User: How does a nanobody grip a site where charged side chains surround exposed nonpolar patches and loop backbone? The target is Peptidase M15 from Prevotellaceae.

Target sequence: MEHTRLSKHFTLEEFVNTQKYPCNKPTLQHVANMVYGCVMLLKPARQVVGPILINSGFRNEDVNRHVGGVPNSQHLLGQAADIRPCDPQQFQRLVDFLKAHQLTDQLLTGNGWLHLSWSPFTTPRHFIKIGYYK

Starting nanobody: EVQLLESGGGEVQPGGSLRLSCAASGFELEKYELSWYRQAPGKQREWVSVIEEDGDTEYAESVKGRFTISRDNAKNTLYLQMSSLRAEDTAVYYCARIEKNKRGIQFASWGQGTLVTVKP

Folding the sequences together gives this model.
């Protein structure tokens, strides 16, 4: 599980590692949804801002509750990631790129990091909130 | 302790070439993802290139085909070969190593930079 690649630049381990909650196992559909996000959004973003770090990816129901996630979070579906650029100076460039990208579903920014979601099977909402997290 | 020291910067004419070096100490360079970034006067830093642990490389669109990242594991040194230089390439160039802390949280360690000036 932890060493499986979702794409060239991202591993399953990066997306499921919770450090405190070892039983965070995605289904095959969750993995497919994460691959979609990695290939369609994170890969092009990486070519603009350089390396991108995954703070949080897939969360099962128990993990989501423990970290205070909402009950219908897209993290539960493998359709979201909380990310930041490796170089903090790239943050605004990352936000601008994802805000303009057609496939972004949600973009909710915090201080130096952002929540990004995608919707592989429906039209993206393109819901953008700058300064959503404090 | 971990150190990254850039060198090889200087003045060059448009269309010219330079090779930048980043000497690493305190770690084995081949075990880490390594990047070049640059910062032009009055602008924010931007990513230039990366070489991964397995040797795969990626480049920003603005430098693709003109710049080549490489490493020499025996010398523990990262390189950036720059060719077809343009005025827009004038910047301080930094090398960086992607690290993890004990909790698995990734962050970058930076060198001090080397100045490249491409005369207009």
């Amino acid at each position: 599980m932890e060493h499986t690649r979702l794409s060239k630049h991202f591993t399953l381990e990066e997306f499921v590692n919770t450090q405190k909650y070892p039983c965070n196992k995605p289904t095959l559909q969750h993995v497919a949804n994460m691959v979609y996000g990695c290939v369609m959004l994170l890969k092009p973003a990486r070519q603009v801002v350089g390396p991108i770090l995954i703070n949080s990816g897939f969360r099962n129901e128990d993990v989501n509750r423990h970290v205070g996630g909402v009950p219908n979070s897209q993290h539960l579906l493998g359709q979201a990631a909380d990310i930041r650029p490796c170089d903090p100076q790239q943050f605004q460039r990352l936000v601008d790129f994802l805000k303009a990208h057609q496939l972004t579903d949600q973009l909710l920014t915090g201080n130096g990091w952002l929540h990004l979601s995608w919707s592989p099977f429906t039209t993206p909402r393109h819901f953008i909130k700058i300064g959503y997290y404090k | 302790e971990v150190q990254l020291l850039e060198s090889g910067g200087g003045e060059v004419q448009p269309g010219g070439s330079l090779r930048l070096s980043c000497a690493a100490s305190g770690f084995e360079l081949e075990k880490y993802e390594l990047s070049w970034y640059r910062q032009a006067p009055g602008k924010q830093r931007e990513w230039v290139s990366v070489i991964e642990e397995d040797g795969d490389t990626e480049y920003a669109e603005s430098v693709k085909g003109r710049f080549t990242i490489s490493r020499d594991n025996a010398k523990n040194t990262l390189y950036l070969q720059m060719s077809s230089l343009r005025a827009e390439d004038t910047a301080v160039y930094y090398c960086a190593r992607i690290e993890k802390n004990k909790r698995g949280i990734q962050f970058a360690s930076w060198g001090q930079g080397t100045l490249v000036t491409v005369k207009p």

Model: It has to pair charges and cover nonpolar surface without stranding polar groups away from water. Every structure and outcome here is a computed prediction, not a laboratory measurement. Numbering runs sequentially along each chain, not by an antibody scheme.

User: Binder Thr57 has no steady contact, while Arg103 and Ala108 graze target Gln19 and Cys86, respectively. Is the T57Y, R103Y, A108F variant predicted to bind worse than the start?

Model: Yes, worse, with no reliable pose. One of the new aromatic rings may crowd the interface, but none is tested alone.

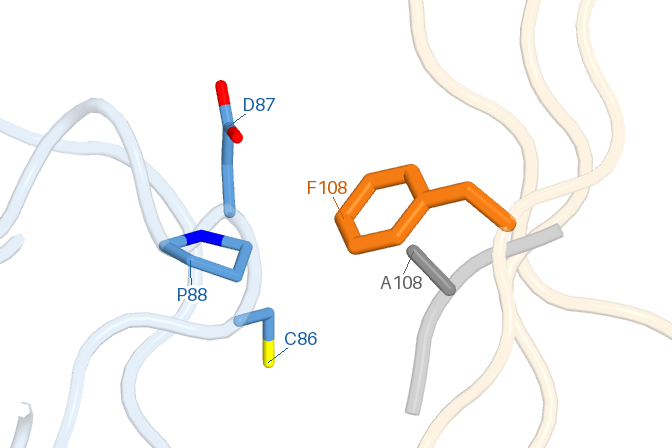
A108F near target Cys86, Asp87 and Pro88, with the old side chain gray, the new orange and target residues blue. The close-ups each come from a single predicted structure, whose polar contacts are dashed; the discussion ignores those that don't recur across predictions.

User: Binder Glu58 rests against target His9. Assume E58Q is introduced. Is binding predicted to drop?

Model: Yes, it's predicted to drop, and the pose becomes uncertain. Glutamine keeps the size but removes the charge, suggesting that this basic patch prefers an acid.

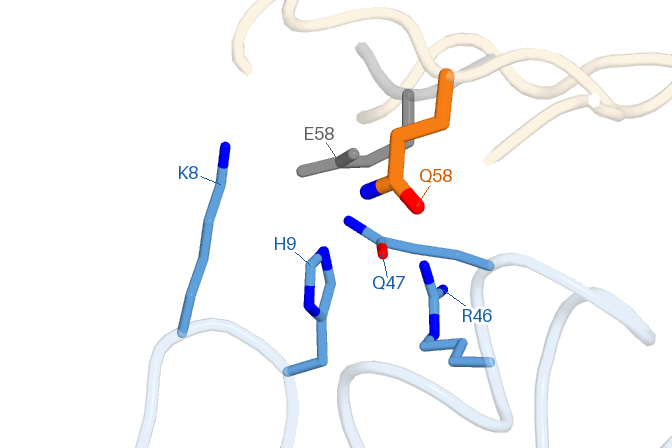
E58Q near target Lys8, His9, Arg46 and Gln47.

User: Binder Glu33 pairs with target Arg46 and touches Pro51; binder Asp56 pairs with target Lys8. Is the predicted effect of E33T, D56K and E58D on affinity positive, negative or null?

Model: Roughly null. Thr33 loses both contacts and Lys56 approaches the like-charged target Arg5. However, Asp58 salt-bridges target Arg46 and hydrogen-bonds to His9 and Gln47, while binder Asp54 pairs with Arg5, probably compensating.

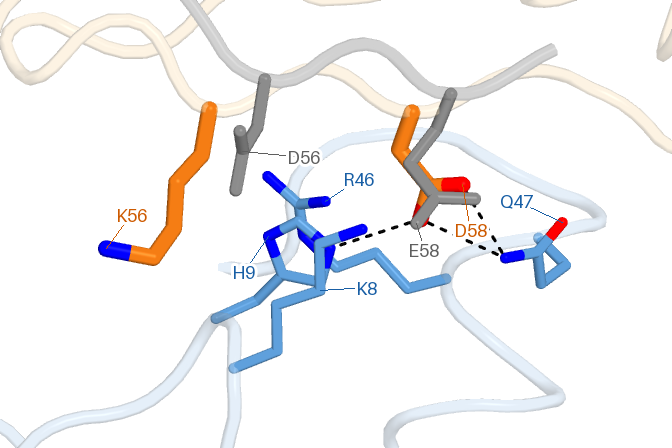
E58D and D56K near target Lys8, His9, Arg46 and Gln47.

User: Before I order D56Y, replacing that salt bridge to target Lys8, is it expected to hurt binding?

Model: Yes, predicted binding suffers, and no clear pose emerges. Ring bulk may matter more than lost charge, since the lysine-containing variant holds level.

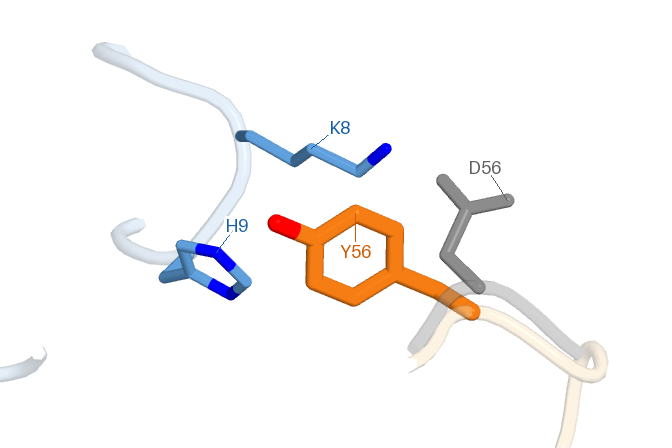
D56Y near target Lys8 and His9.

User: Binder Ile98, in CDR3, lies against target Pro51 and Cys86. True or false: I98R, with T57I and E58M in CDR2, is predicted to outperform the incumbent, still the starting design.

Model: False, it falls far behind, without a dependable pose. Putting charge on a nonpolar patch and removing the acid at 58 are both plausible costs.

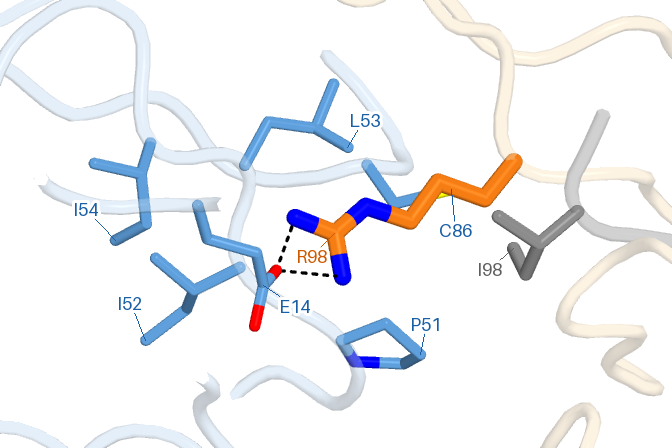
I98R near target Pro51, Leu53 and Cys86.

User: D56E, E58N and I98M alter those same contacts with target Lys8, His9, Pro51 and Cys86. Is that a predicted improvement or regression?

Model: A large regression. No trustworthy pose explains it, though even these mild swaps change reach, charge and branching.

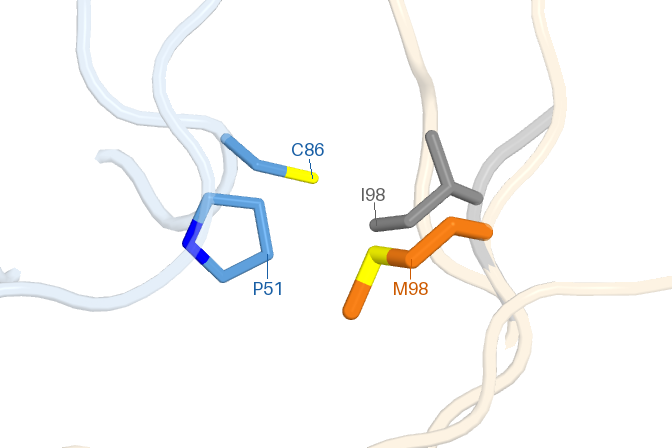
I98M near target Pro51 and Cys86.

User: In CDR3, Ile105 grazes target Gln19 and Arg84, Gln106 touches target Leu53 and makes a backbone hydrogen bond to Arg84, and Ala108 skims target Cys86. Is the I105N, Q106H, A108V variant predicted to bind worse?

Model: No, far better, and it becomes the incumbent. His106 keeps the Leu53 contact and hydrogen-bonds to the backbone of target Ile54, Val108 sits against Cys86, and Asn105 brushes Gln19. Binder Lys100 also gains a salt bridge to target Glu14 and contact with Leu53. The loop probably fits more snugly, though no single swap can take the credit.

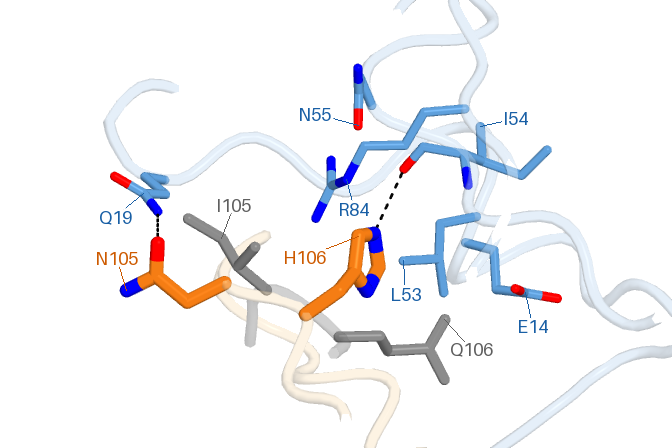
Q106H and I105N near target Gln19, Leu53, Ile54 and Arg84.

User: Binder Arg103 now makes a backbone hydrogen bond to target Gln19. Assuming R103G is introduced, is binding predicted to drop?

Model: No, it's predicted to rise, and the swap is carried forward. Gly103 lightly touches target Asn17, Thr18, Gln19 and Asn55. Binder His106 gains a backbone hydrogen bond to target Arg84, and binder Lys100 no longer sits near the like-charged target Arg46. Glycine's flexibility may let the loop settle.

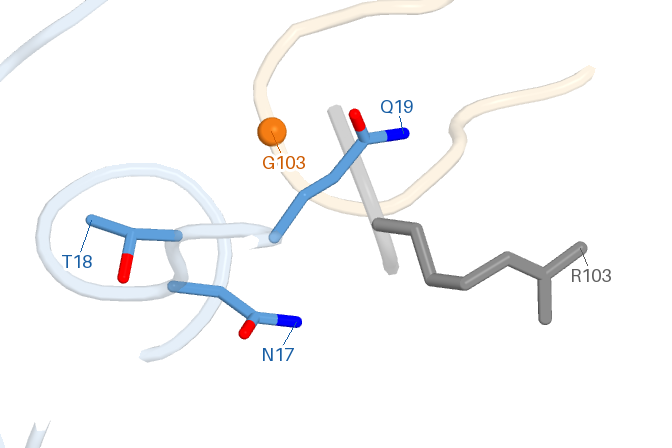
R103G near target Asn17, Thr18 and Gln19, with the old binder laid onto the new pose.

User: Binder Glu58 now bonds with target Lys8 and His9, and binder Lys102 touches target Asn17. Is the predicted effect of E58L, K102L and H106I positive, negative or null?

Model: Strongly negative. All three new side chains touch the target, but the salt bridge and hydrogen bonds from 58 and 106 vanish, as does binder Val108's contact with target Cys86. Nonpolar contact apparently cannot replace those bonds.

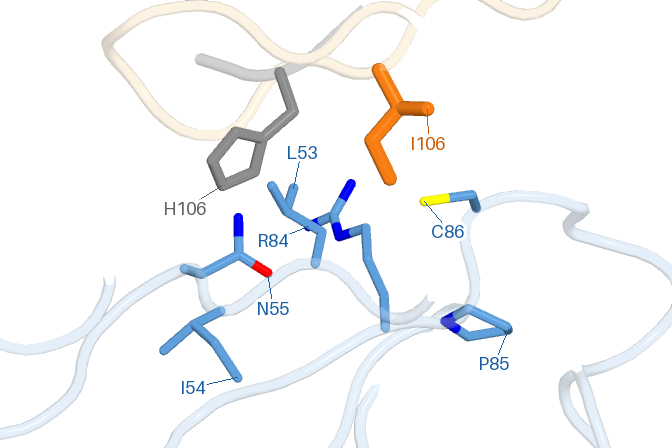
H106I near target Leu53, Ile54, Arg84 and Cys86.

User: Binder Ile98 and Val108 share target Cys86, while Gly103 makes only glancing contacts. Before I order I98L, G103Y and V108K, are they expected to hurt?

Model: Yes, predicted binding suffers badly, leaving no convincing pose. Lysine may suit the nonpolar patch poorly, and the other swaps may distort the loop's fit.

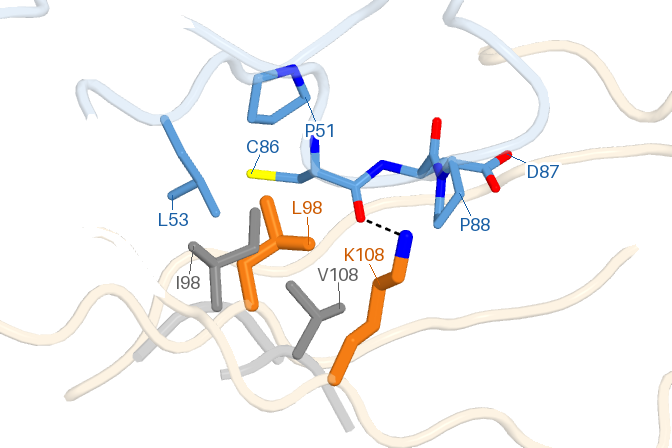
I98L and V108K near target Pro51, Leu53 and Cys86.

User: Binder His106 lies on target Leu53, with Ile98 and Val108 on target Cys86. True or false: I98L, H106F and V108L are predicted to beat the incumbent.

Model: False, they do far worse, and placement is uncertain. Phenylalanine lacks histidine's hydrogen-bonding nitrogens and the leucines branch differently, so hydrophobicity alone seems insufficient.

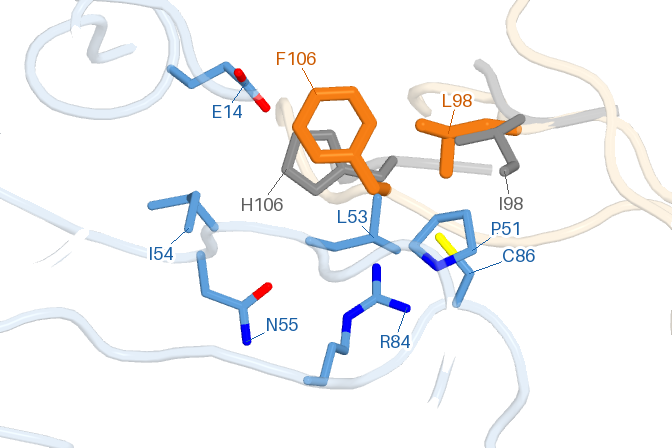
H106F and I98L near target Pro51, Leu53, Ile54 and Cys86, with the variant laid onto the earlier pose.

User: Binder Asp56 touches target Lys8, Ile98 covers target Pro51, and Gly104 skims target Ile54, Asn55 and Arg84. Is D56E, I98W, G104D a predicted improvement or regression?

Model: A severe regression, with no settled pose. Tryptophan may be too large, or the loop may lack room for aspartate at 104.

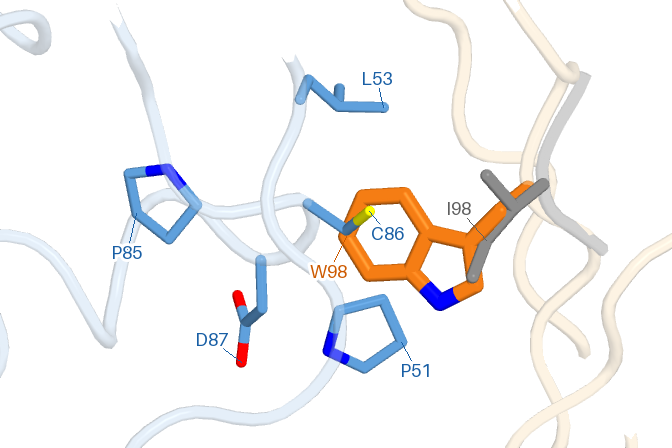
I98W near target Pro51, Leu53 and Cys86, with the variant laid onto the earlier pose.

User: I98Y, G103H and H106D change residues facing target Pro51, Gln19 and Leu53, respectively. Is this variant predicted to bind worse?

Model: Yes, far worse. Without a credible pose the cause is unclear, but crowding at 98 or 103 and losing the ring on Leu53 are candidates.

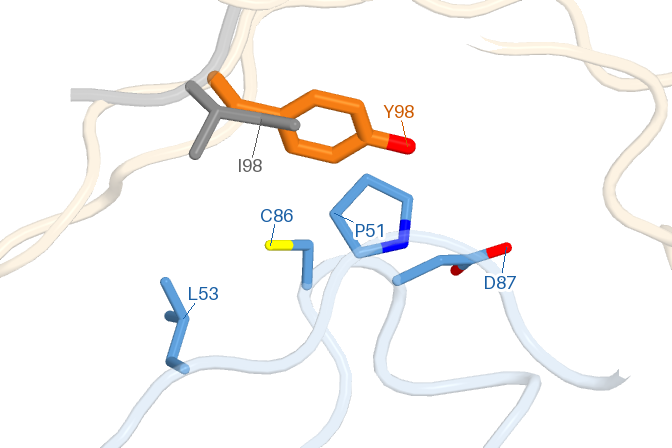
I98Y near target Pro51, Leu53, Cys86 and Asp87.

User: Binder Lys31, in CDR1, has no steady partner; Lys102 meets target Asn17, and His106 bonds to target Ile54 and Arg84. With K31D, K102F and H106Q, is binding predicted to drop?

Model: Yes, it's predicted to drop. Phe102 spreads over target Glu13, Glu14 and Asn17, but Gln106 retains only target Leu53, and binder Val50 leaves target Pro51. The lost hydrogen bonds may outweigh the added surface.

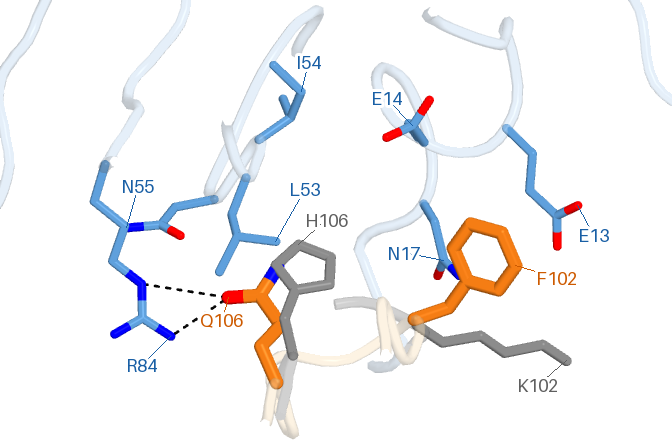
H106Q and K102F near target Glu13, Glu14, Asn17, Leu53 and Ile54.

User: K102R, H106N and V108L replace residues resting on target Asn17, Leu53 and Cys86. Is the predicted effect positive, negative or null?

Model: Strongly negative. Leu108 reaches target Cys86 and Asp87, but Arg102 merely grazes target Gln19 and Asn106 has no lasting contact. Losing histidine's anchoring probably contributes.

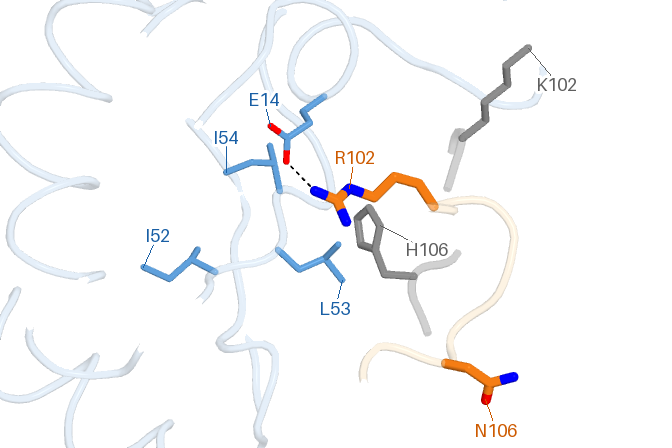
H106N and K102R near target Glu14, Leu53 and Ile54, with the old binder laid onto the new pose.

User: Binder Asp56 leans on target Lys8. Before I order D56S, is it expected to hurt?

Model: No, it's predicted to be essentially neutral. Ser56 hardly reaches Lys8, whose salt bridge in the incumbent comes from binder Glu58, so the acid at 56 seems dispensable.

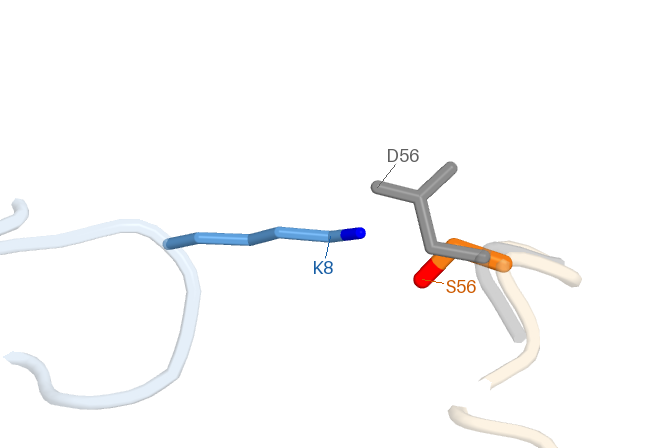
D56S near target Lys8.

User: Binder Glu58 engages target Lys8 and His9, Lys102 touches target Asn17, and binder Phe107 has no steady contact. True or false: E58D, K102Y and F107E are predicted to outperform the incumbent.

Model: False, they roughly tie. Asp58 makes only faint contacts and Glu107 no steady ones. Tyr102 covers target Glu13, Glu14 and Asn17, with a backbone hydrogen bond to Gln19, and binder Asp54 pairs with target Arg5. Gains and losses plausibly cancel.

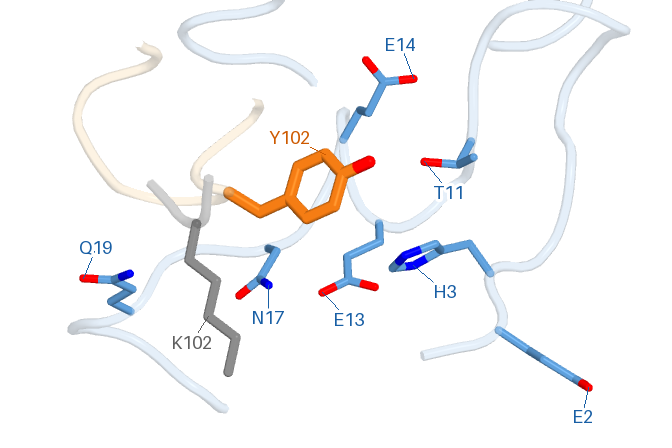
K102Y near target Glu13, Glu14, Asn17 and Gln19.

User: Binder Glu52, in CDR2, bonds with target His9 and Arg46, while Ile98 and Val108 cover target Cys86. Is E52I, I98V, V108P a predicted improvement or regression?

Model: Neither; it performs on par. Ile52 gives up both bonds, but Val98 and Pro108 preserve the nonpolar contacts. Binder Lys102 gains hydrogen bonds to the backbone of target Glu14 and Asn17, perhaps offsetting the loss.

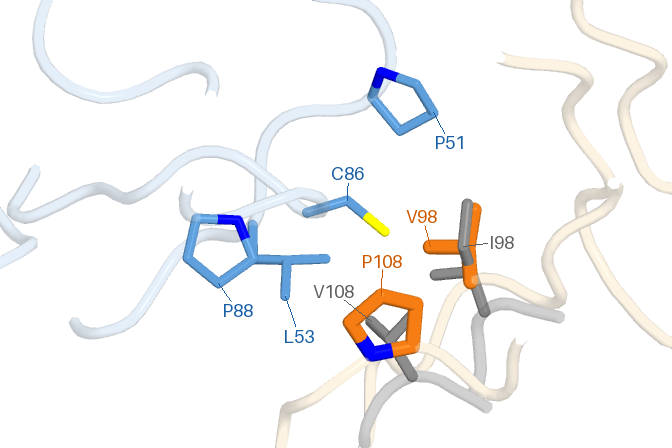
I98V and V108P near target Pro51, Leu53, Cys86 and Pro88.

User: Which design is best overall, and what does this target want?

Model: The best carries R103G, I105N, Q106H and A108V, and is predicted to bind far better than the start, with a confidently modelled interface.

Final sequence: EVQLLESGGGEVQPGGSLRLSCAASGFELEKYELSWYRQAPGKQREWVSVIEEDGDTEYAESVKGRFTISRDNAKNTLYLQMSSLRAEDTAVYYCARIEKNKGGNHFVSWGQGTLVTVKP

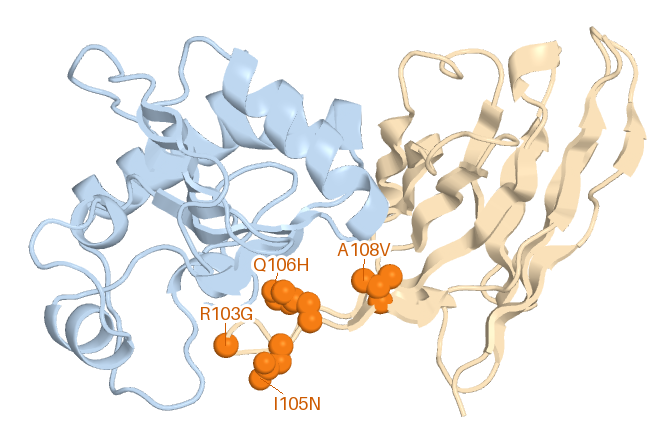
The final complex, with the target pale blue, the binder pale orange and side chains that differ from the start as orange spheres.

The predictions favor a closely fitted CDR3: histidine at 106 to cover target Leu53 and bond to the Ile54 backbone, glycine at 103, and compact nonpolar residues over target Pro51 and Cys86, meaning isoleucine or valine at 98 and valine or proline at 108. Of these, only the glycine is tested alone.

Around that core, they favor an acid at 58, near target Lys8 and His9. Binder Glu33 and Glu52 pair with target Arg46, though each is replaced in a variant that ties, and position 56 accepts serine. Binder Lys100 pairs with target Glu14, framework Tyr37, Arg45 and Trp110 surround target Asp87, and framework Trp47 covers target Val49 to Pro51; these positions are never varied.

The predictions disfavor a neutral residue at 58 and tyrosine at 56. On the weaker evidence of combined swaps, they also argue against replacing His106 or putting leucine, long or aromatic side chains at 98 or 108.